# Nanobody variants against a phosphate ABC transporter substrate-binding protein

The target is the phosphate ABC transporter substrate-binding protein from Burkholderiales.

Target sequence: MIALSALAGGMLAGAPALAADVYVIANSGLELSADDIRDVFIGEKQVAGSAKIVPLDNAGLQKAFLEKAIKLDATKYGAIWTKKGFRDGLNPPPVKSGDAEVIAAVKSTPGAVGYVSSAPAGVKVVQKY

Starting nanobody, numbered sequentially along the chain: QVQLQESGGGLVQAGGSLRLSCTTSGFTFSNFFLSWFRQAPGEEREFVGAINVRYDATDYADSVKGRFTISRDNAKNTFYLQMNSLKTEDTAVYYCAKRDVFPDPPEEPSGDYWGQGTQVTVSS

Predicted complex (target, then binder):
Amino acid sequence: MIALSALAGGMLAGAPALAADVYVIANSGLELSADDIRDVFIGEKQVAGSAKIVPLDNAGLQKAFLEKAIKLDATKYGAIWTKKGFRDGLNPPPVKSGDAEVIAAVKSTPGAVGYVSSAPAGVKVVQKY
Amino acid sequence: QVQLQESGGGLVQAGGSLRLSCTTSGFTFSNFFLSWFRQAPGEEREFVGAINVRYDATDYADSVKGRFTISRDNAKNTFYLQMNSLKTEDTAVYYCAKRDVFPDPPEEPSGDYWGQGTQVTVSS
């Protein structure tokens, strides 16, 4: 139990505590390399071997994920998916409300890949950012 | 039940402007596209433009870029298509459509939803 920052009114230097960790997690049946993550989330890669990839966005972590993993802001990310949706018939990644919903979907959905703020037990971690 | 209702169509002279409205009901704001299509007699339905509601990001067909603008008023549950510098080639029935990306919750109906259309006629 460490609450010393709250007790001291947050006077301790702690810049790393403000940065969100991002763990990319995948369904156990999905073989996906860390190098493919960006292409999956911008709609350039739809399959891994014979498996259809199902990317999932996380509303509470999306800004951090886009900045760290994709190197895009939300406006550019949205523009990519708007164009792919109408040109290529590709749906944007479904948006889950938070970590718990992403974890449940990744466990239950073949081909699912998403991201969360802490490494969950029993789920394949593809990459930390 | 998802409902889309277009309005604002009519007769306008070439070079003129017209604003179409698409009033929506029966769904929550979520990750979806709201789009405009048009169909001239004897032709297939043609994409005009769309907005990805989550990101407020738009895309347009090349034939209308710079002349048409999509906007929205969340308080009125209404999307707009502002059409400027109209040409006779823009004459068509205009439809708004909603595409669900994935329903959330999962029991919500999925698929594309279309309005009834509104006629725009551009005279020379």
């Amino acid at each position: 139990m460490i609450a010393l920052s709250a007790l001291a009114g947050g006077m301790l230097a702690g810049a790393p505590a403000l940065a969100a960790d991002v763990y990319v997690i995948a369904n156990s049946g999905l073989e996906l390399s860390a190098d493919d993550i960006r292409d999956v989330f911008i709609g350039e890669k739809q399959v891994a071997g014979s498996a259809k990839i199902v990317p999932l966005d996380n509303a509470g972590l999306q800004k951090a994920f886009l900045e760290k993993a994709i190197k895009l802001d939300a406006t550019k990310y949205g523009a990519i998916w708007t164009k792919k949706g109408f040109r290529d018939g590709l749906n944007p990644p479904p948006v889950k409300s938070g970590d718990a919903e992403v974890i449940a979907a990744v466990k239950s959905t073949p081909g699912a890949v998403g991201y969360v703020s802490s490494a969950p037990a029993g789920v394949k971690v593809v990459q930390k950012y | 039940q998802v409902q889309l209702q277009e309005s604002g169509g009519g007769l306008v002279q070439a070079g003129g402007s017209l604003r179409l409205s698409c009033t929506t009901s029966g769904f929550t704001f979520s990750n979806f596209f709201l789009s405009w299509f048009r169909q001239a007699p004897g032709e297939e339905r043609e994409f005009v433009g769309a907005i990805n509601v989550r990101y407020d990001a738009t895309d347009y067909a090349d034939s209308v870029k710079g002349r048409f603008t999509i906007s929205r008023d969340n308080a009125k549950n209404t999307f707009y298509l502002q059409m400027n510098s109209l040409k006779t080639e823009d004459t068509a029935v205009y439809y708004c459509a909603k595409r669900d990306v994935f329903p959330d919750p999962p029991e919500e109906p999925s698929g594309d939803y279309w309005g009834q259309g509104t006629q725009v006629t551009v005279s020379s």

All structures and outcomes here are computed rather than measured, so real binding may differ.

## CDR1 and the aromatic side chains

Q: Do the binder substitutions Asn31Leu and Ser35Met improve the fit with the target?

A: No, predicted binding worsens. In CDR1, Asn31 only grazes target Pro93 and Val95, while Ser35 rests against target Phe86. The variant has no reliable pose. Methionine may crowd that ring, but either substitution could be responsible. The starting design remains the template, the best design so far, on which each step builds.

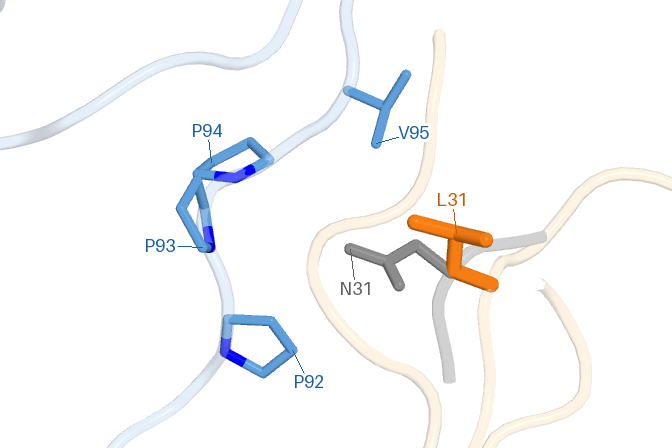
Asn31Leu near target Pro93 and Val95, with the old side chain gray, the new one orange and target residues blue. Only one of the repeated predictions is pictured each time, with dashes for its possible hydrogen bonds; the discussion ignores those that don't recur across predictions.

Q: Would Phe33Met with Ser35Lys compromise the binder's hold?

A: Yes, the hold is expected to loosen. Binder Phe33 lies against target Trp81, Thr82, Gly85, Phe86 and Pro92, and the variant cannot be placed with confidence. Losing a ring and adding a charge plausibly both suit this largely nonpolar patch poorly. The template stays.

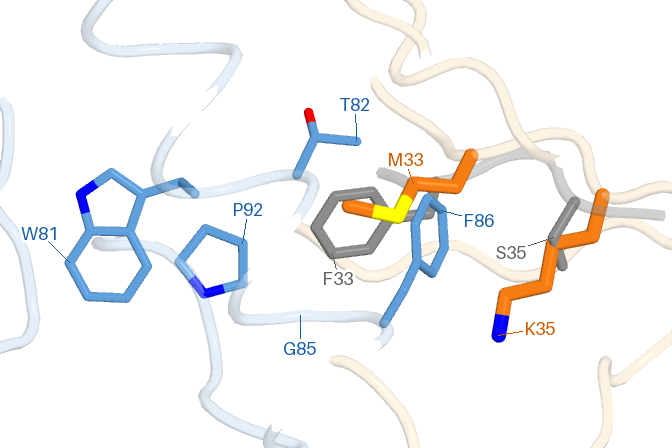
Phe33Met and Ser35Lys beside target Trp81, Phe86 and Pro92.

Q: What is the impact of Tyr55Ser and Phe102Ile on binding strength?

A: Predicted strength decreases. Tyr55, in CDR2, hydrogen-bonds to target Gln62 and lies along Ala74, Tyr77 and Gly78, while Phe102, in CDR3, meets target Pro94. The new pose is uncertain. Serine is probably too short to replace tyrosine's contacts, though isoleucine may also cost something. Neither is kept.

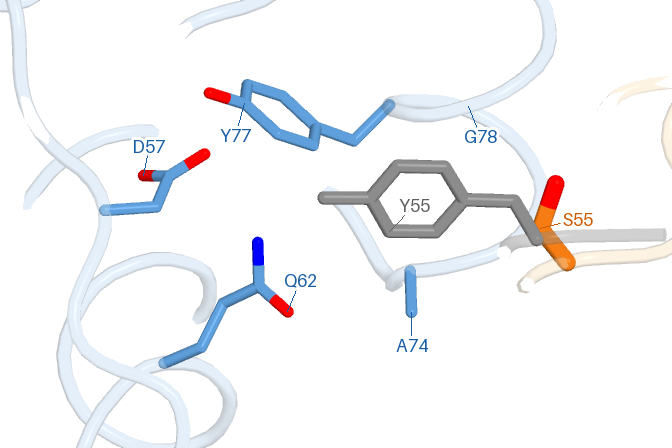
Tyr55Ser, laid onto the template's pose, near target Gln62, Tyr77 and Gly78.

Q: Imagine a binder that differs from the template only by Phe33Leu. How would its affinity compare?

A: Its predicted affinity is higher, and it becomes the template. Leucine keeps target Phe86 and Pro92 but gives up Trp81, Thr82 and Gly85, while binder Pro105 gains target Pro94. A smaller hydrophobic side chain may let CDR3 settle differently.

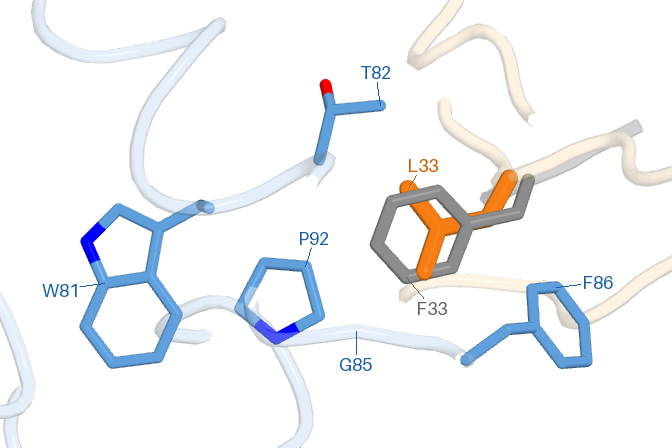
Phe33Leu among target Trp81, Thr82, Gly85, Phe86 and Pro92.

## Along CDR3 and CDR2

Q: How would binding shift if the binder took on Pro106Ser and Glu107Pro?

A: It is predicted to weaken, so the template stays. Neither CDR3 position holds a steady target contact before or after. Yet binder Asp104 loses its salt bridge to target Lys96, and binder Pro105 leaves target Pro94. Proline restricts the backbone, so moving one may reshape the loop.

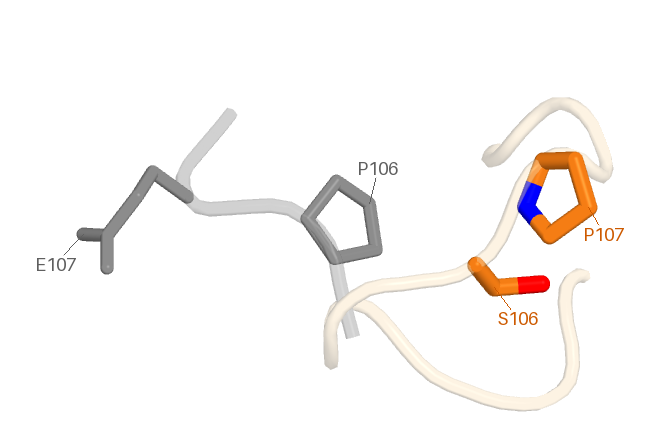
Pro106Ser and Glu107Pro, with the old binder laid onto the new pose and no target residue near enough to draw.

Q: In your view, do Ile51Val and Tyr55Glu make the binder stick better?

A: No, predicted binding is far worse, and both are dropped. In CDR2, Ile51 only brushes target Thr82, whereas Tyr55 bonds to target Gln62 and covers the helix around Gly78. No dependable pose emerges. Trading that ring for a charge seems the likelier cause, though this step cannot separate the two.

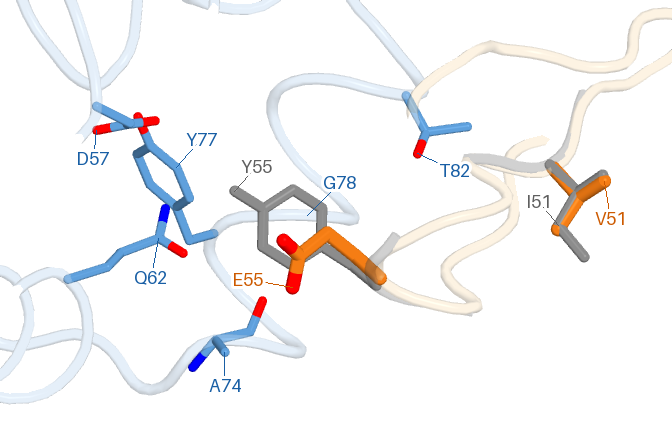
Ile51Val and Tyr55Glu, laid onto the template's pose, near target Gln62, Tyr77 and Thr82.

Q: Do Leu33Phe and Asn52Leu improve complementarity at the interface?

A: Yes, modelled binding improves greatly, and this becomes the template. In CDR2, Asn52 touches target Thr82, whereas Leu52 reaches the nonpolar rings of target Trp81 and Pro92. Binder Phe33 regains target Thr82 and Gly85, and binder Ala50 meets target Phe86, though some packing elsewhere is lost. With Phe33 restored, only Leu52 distinguishes this design from the start, so the gain over the start belongs to it.

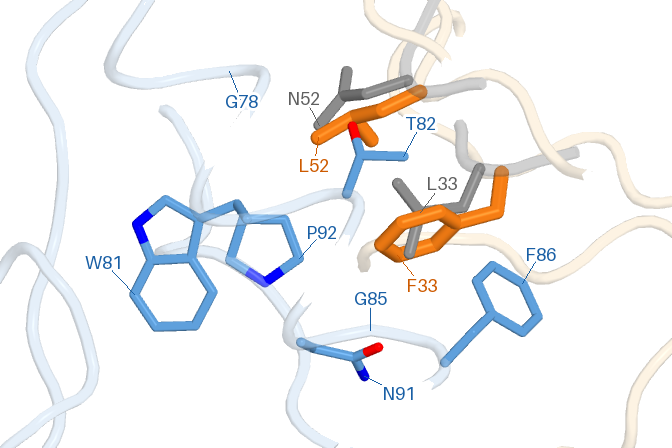
Leu33Phe and Asn52Leu beside target Trp81, Thr82, Phe86 and Pro92.

Q: Would Ala57Ser with Phe102Pro loosen the hold on the target?

A: Unlikely; the hold is predicted to tighten, and both join the template. Ala57, in CDR2, touches target Gly78 and bonds to Thr82 through backbone, while serine offers that threonine a side-chain hydrogen bond. Binder Phe102 only skims target Pro94, and proline likewise skims Asn91 and Pro94. The hydroxyl, a stiffer CDR3 or both may help.

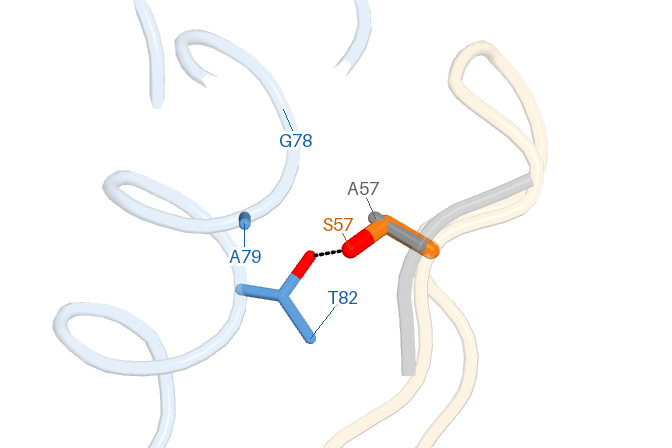
Ala57Ser beside target Gly78, Ala79 and Thr82.

Q: What do Ala50Lys and Ser57Leu do to binding strength?

A: Computed strength falls sharply, and the template stands. Both CDR2 residues are small, with Ala50 against target Phe86 and Ser57 bonded to target Thr82. The variant finds no trustworthy pose. Larger side chains may not fit so near the helix, and leucine has no hydroxyl to offer.

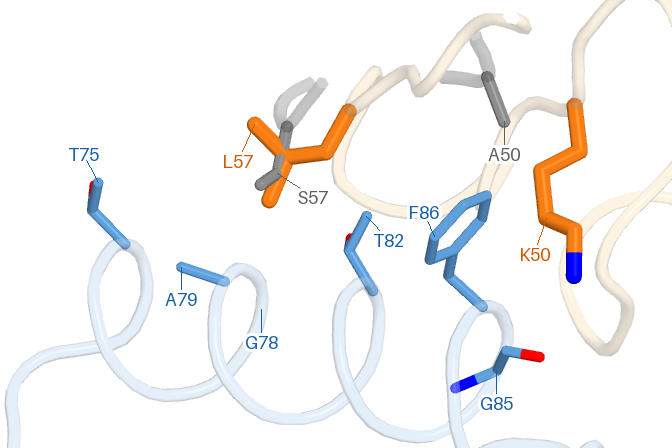
Ala50Lys and Ser57Leu near target Gly78, Thr82 and Phe86.

Q: Picture the template with only Tyr55Lys and Pro102Ser changed. How would its affinity compare?

A: Its expected affinity is much lower, so neither is kept. Lysine lacks the flat ring that binder Tyr55 lays on target Tyr77 and Gly78, and serine may loosen CDR3 near target Asn91 and Pro94. Without a reliable pose, both explanations remain inferences.

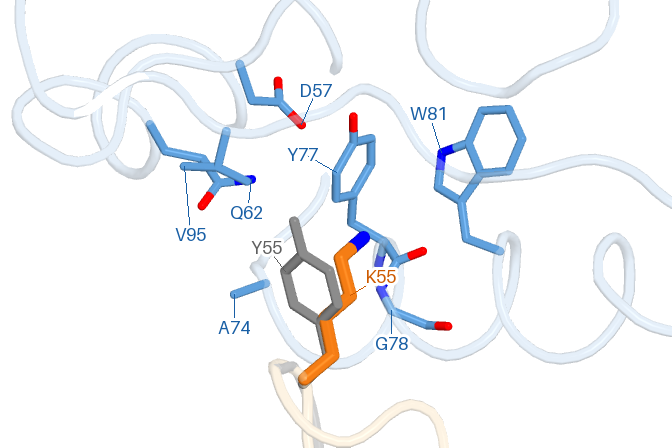
Tyr55Lys, laid onto the template's pose, near target Gln62, Tyr77 and Gly78.

Q: How would binding shift with Ser57Lys and Pro105Thr?

A: It is predicted to weaken greatly, leaving the template unchanged. Binder Ser57 bonds to target Thr82, and binder Pro105 rests on target Thr109; the variant's contacts are uncertain. Position 57 may again lack room for a long side chain, although neither leucine nor lysine is tested there alone.

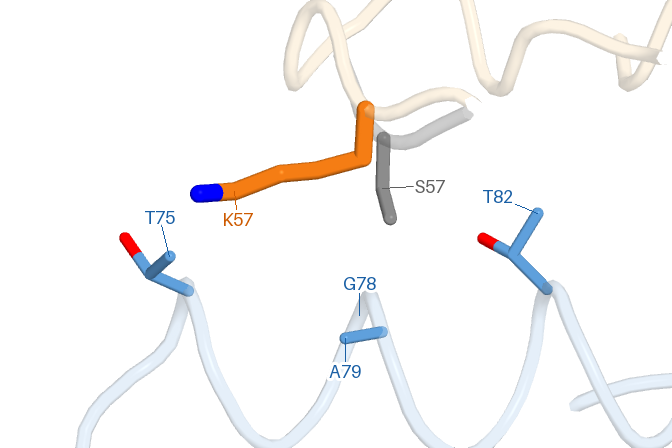
Ser57Lys, laid onto the template's pose, near target Gly78, Ala79 and Thr82.

## CDR3 and CDR1 beside the target's loop

Q: Would you expect Arg99Ile and Asp104Trp to make the binder stick better?

A: No, modelled binding is much worse, and the template stays. Binder Arg99 hydrogen-bonds to target Asn91 and the backbone of Gly85 and Leu90, whereas isoleucine merely grazes target Phe86. Binder position 104 trades target Val54 for Lys96. New CDR1 contacts appear but do not compensate. The lost arginine bonds are a plausible cause, though tryptophan may contribute.

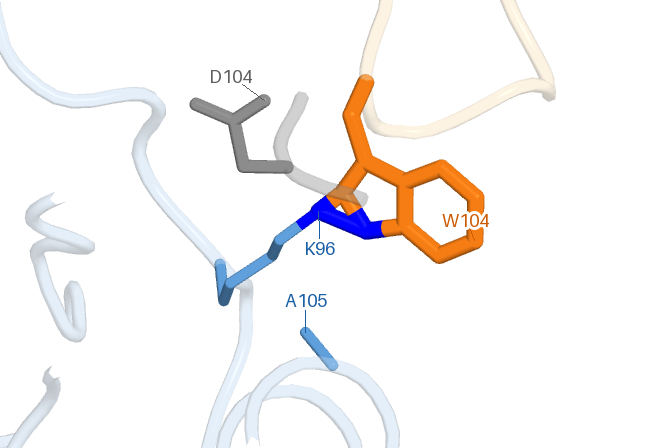
Asp104Trp near target Lys96 and Ala105, with the old binder laid onto the new pose.

Q: Do Phe33Leu and Pro105Gly improve the fit at the interface?

A: No, predicted binding worsens, and neither is carried forward. Leucine keeps target Gly85, Phe86 and Pro92, but glycine gives up target Thr109 and only brushes Pro94. Despite gains elsewhere, binder Arg99 loses its bond to target Leu90. Phe33Leu alone is favorable in the starting design, so either glycine is costly or leucine's benefit depends on its neighbors.

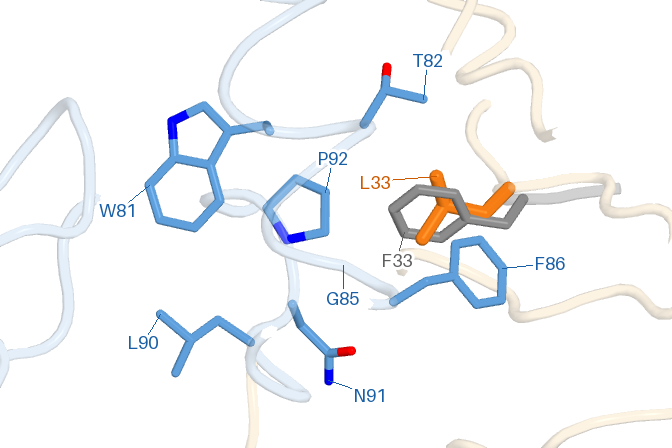
Phe33Leu beside target Gly85, Phe86 and Pro92.

## CDR2 at the target's helix, and CDR3 alongside

Q: Would Leu52Met compromise the binder's hold?

A: Yes, the predicted hold weakens greatly, so Leu52 stays. Leucine touches target Trp81, Thr82 and Pro92, while methionine keeps only Thr82. Binder Arg54 and Arg99 also lose hydrogen bonds, although binder Asp104 gains one. Both side chains are hydrophobic, so leucine's branched shape appears to matter.

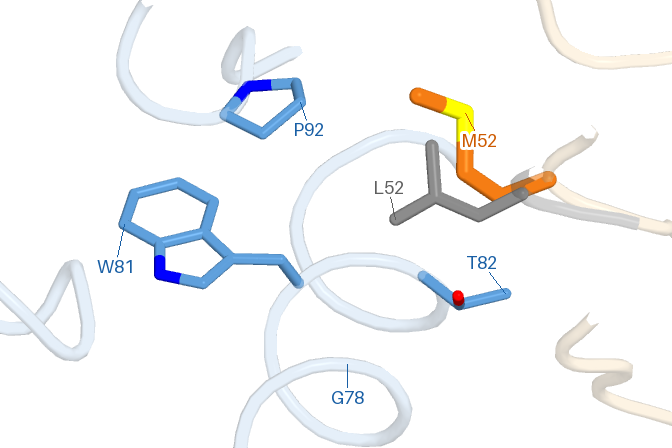
Leu52Met beside target Trp81, Thr82 and Pro92.

Q: How do Leu52Asn and Ser57Ala affect binding strength?

A: Predicted strength drops steeply, and the template is retained. Asparagine loses target Trp81 and only skims Gly78, Thr82 and Pro92. Alanine lies against target Gly78 and Ala79 and bonds to Thr82 through backbone. Binder Phe33 and Tyr55 gain some packing. Given the other results at position 52, losing leucine probably explains much of the drop.

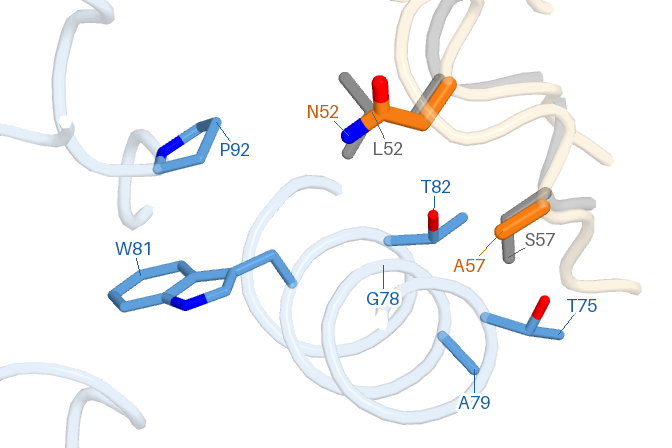
Leu52Asn and Ser57Ala near target Gly78, Trp81, Thr82 and Pro92.

Q: Suppose Tyr55Gly is the only difference from the template. How would affinity compare?

A: Computed affinity is far lower, so Tyr55 stays. Glycine makes no lasting contact, forfeiting the bond to target Gln62 and the packing against Tyr77 and Gly78. Binder Leu52 also leaves target Trp81 and Thr82, and binder Arg54 loses target Gln62. The tyrosine seems to help seat its CDR2 neighbors.

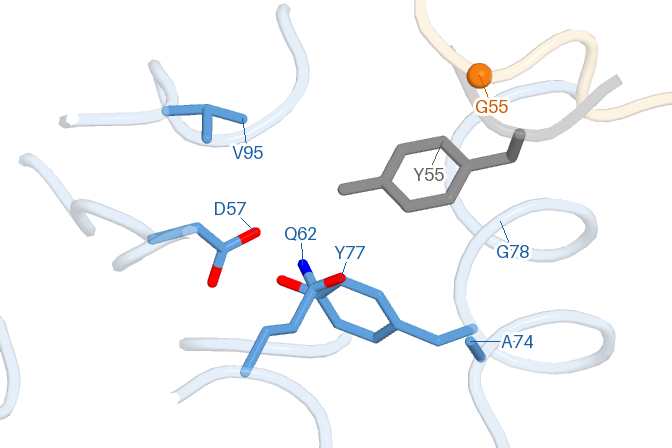
Tyr55Gly near target Gln62, Tyr77 and Gly78.

Q: How would binding change if the binder took on Arg54Ile and Asp104Glu?

A: It is predicted to strengthen, and both enter the template. Isoleucine gives up arginine's bond to target Gln62 but stays against the nonpolar Val95. Glutamate keeps target Val54 and adds Pro94 and a backbone hydrogen bond to Lys96. Either the hydrophobic match or glutamate's longer reach could account for the gain.

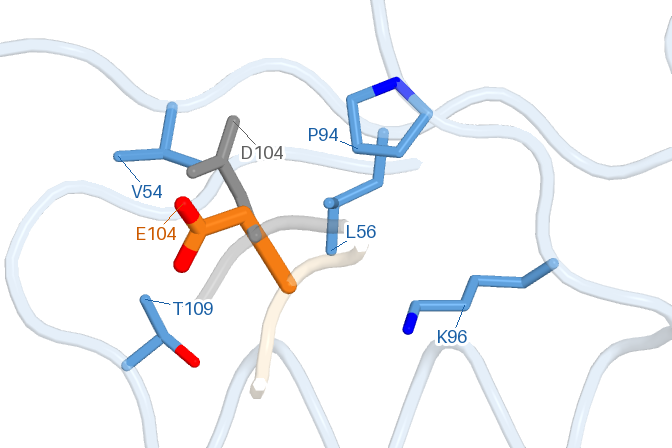
Asp104Glu near target Val54, Pro94 and Lys96.

Q: What is your view of Leu52Ser with Val101His: does the binder stick better?

A: No, predicted binding is far worse, and neither is kept. Binder Leu52 and Val101 both lean on target Pro92, with leucine also meeting Trp81 and Thr82, and valine Pro94. The variant has no convincing pose. More polar side chains probably suit this surface poorly, though histidine's share is unknown.

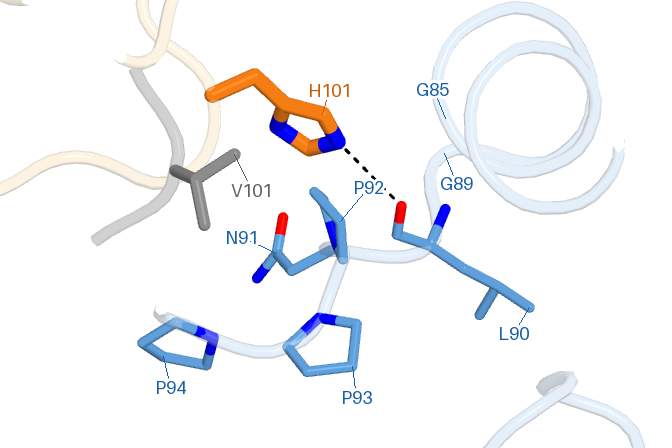
Val101His beside target Asn91, Pro92 and Pro94.

## The whole interface

The best design overall carries Asn52Leu, Arg54Ile, Ala57Ser, Phe102Pro and Asp104Glu. It is predicted to bind far better than the start, with a confidently modelled interface.

Final sequence: QVQLQESGGGLVQAGGSLRLSCTTSGFTFSNFFLSWFRQAPGEEREFVGAILVIYDSTDYADSVKGRFTISRDNAKNTFYLQMNSLKTEDTAVYYCAKRDVPPEPPEEPSGDYWGQGTQVTVSS

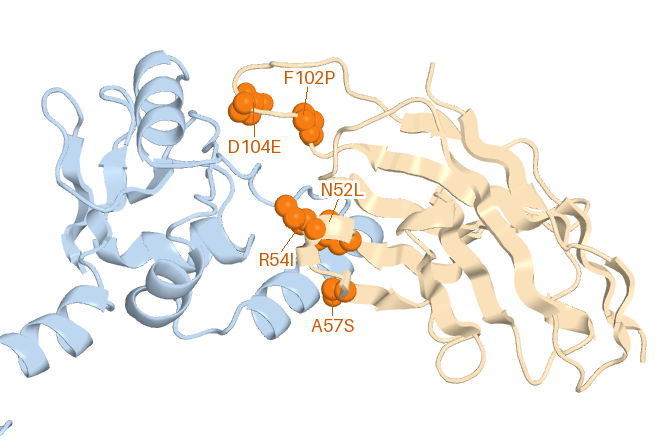
The final complex, with the target pale blue, the binder pale orange and side chains that differ from the start as orange spheres.

The predictions favor a binder that covers the target's nonpolar surface with closely fitting side chains. The clearest cases are in CDR2: a branched leucine at 52 against target Trp81 and Pro92, and a tyrosine at 55 that lies on the helix and bonds to target Gln62. Binder Phe33, Ser35, Phe37, Phe47 and Ala50 surround target Phe86, and leucine can serve at 33 in at least one setting. Binder Val101 covers target Pro92 and Pro94.

Polar contacts complete the site, with binder Arg99 bonding to target Gly85, Leu90 and Asn91, and binder Asp59 forming salt bridges with target Lys83 and Arg87. Paired substitutions give more tentative support to a small hydroxyl side chain at binder position 57, isoleucine at 54, proline at 102 and glutamate at 104.

The predictions argue most firmly against replacing the binder's Leu52 or Tyr55. With less certainty, they disfavor long or charged side chains at 35, 50 and 57, the loss of Arg99, and the removal of the CDR3 prolines at 105 and 106.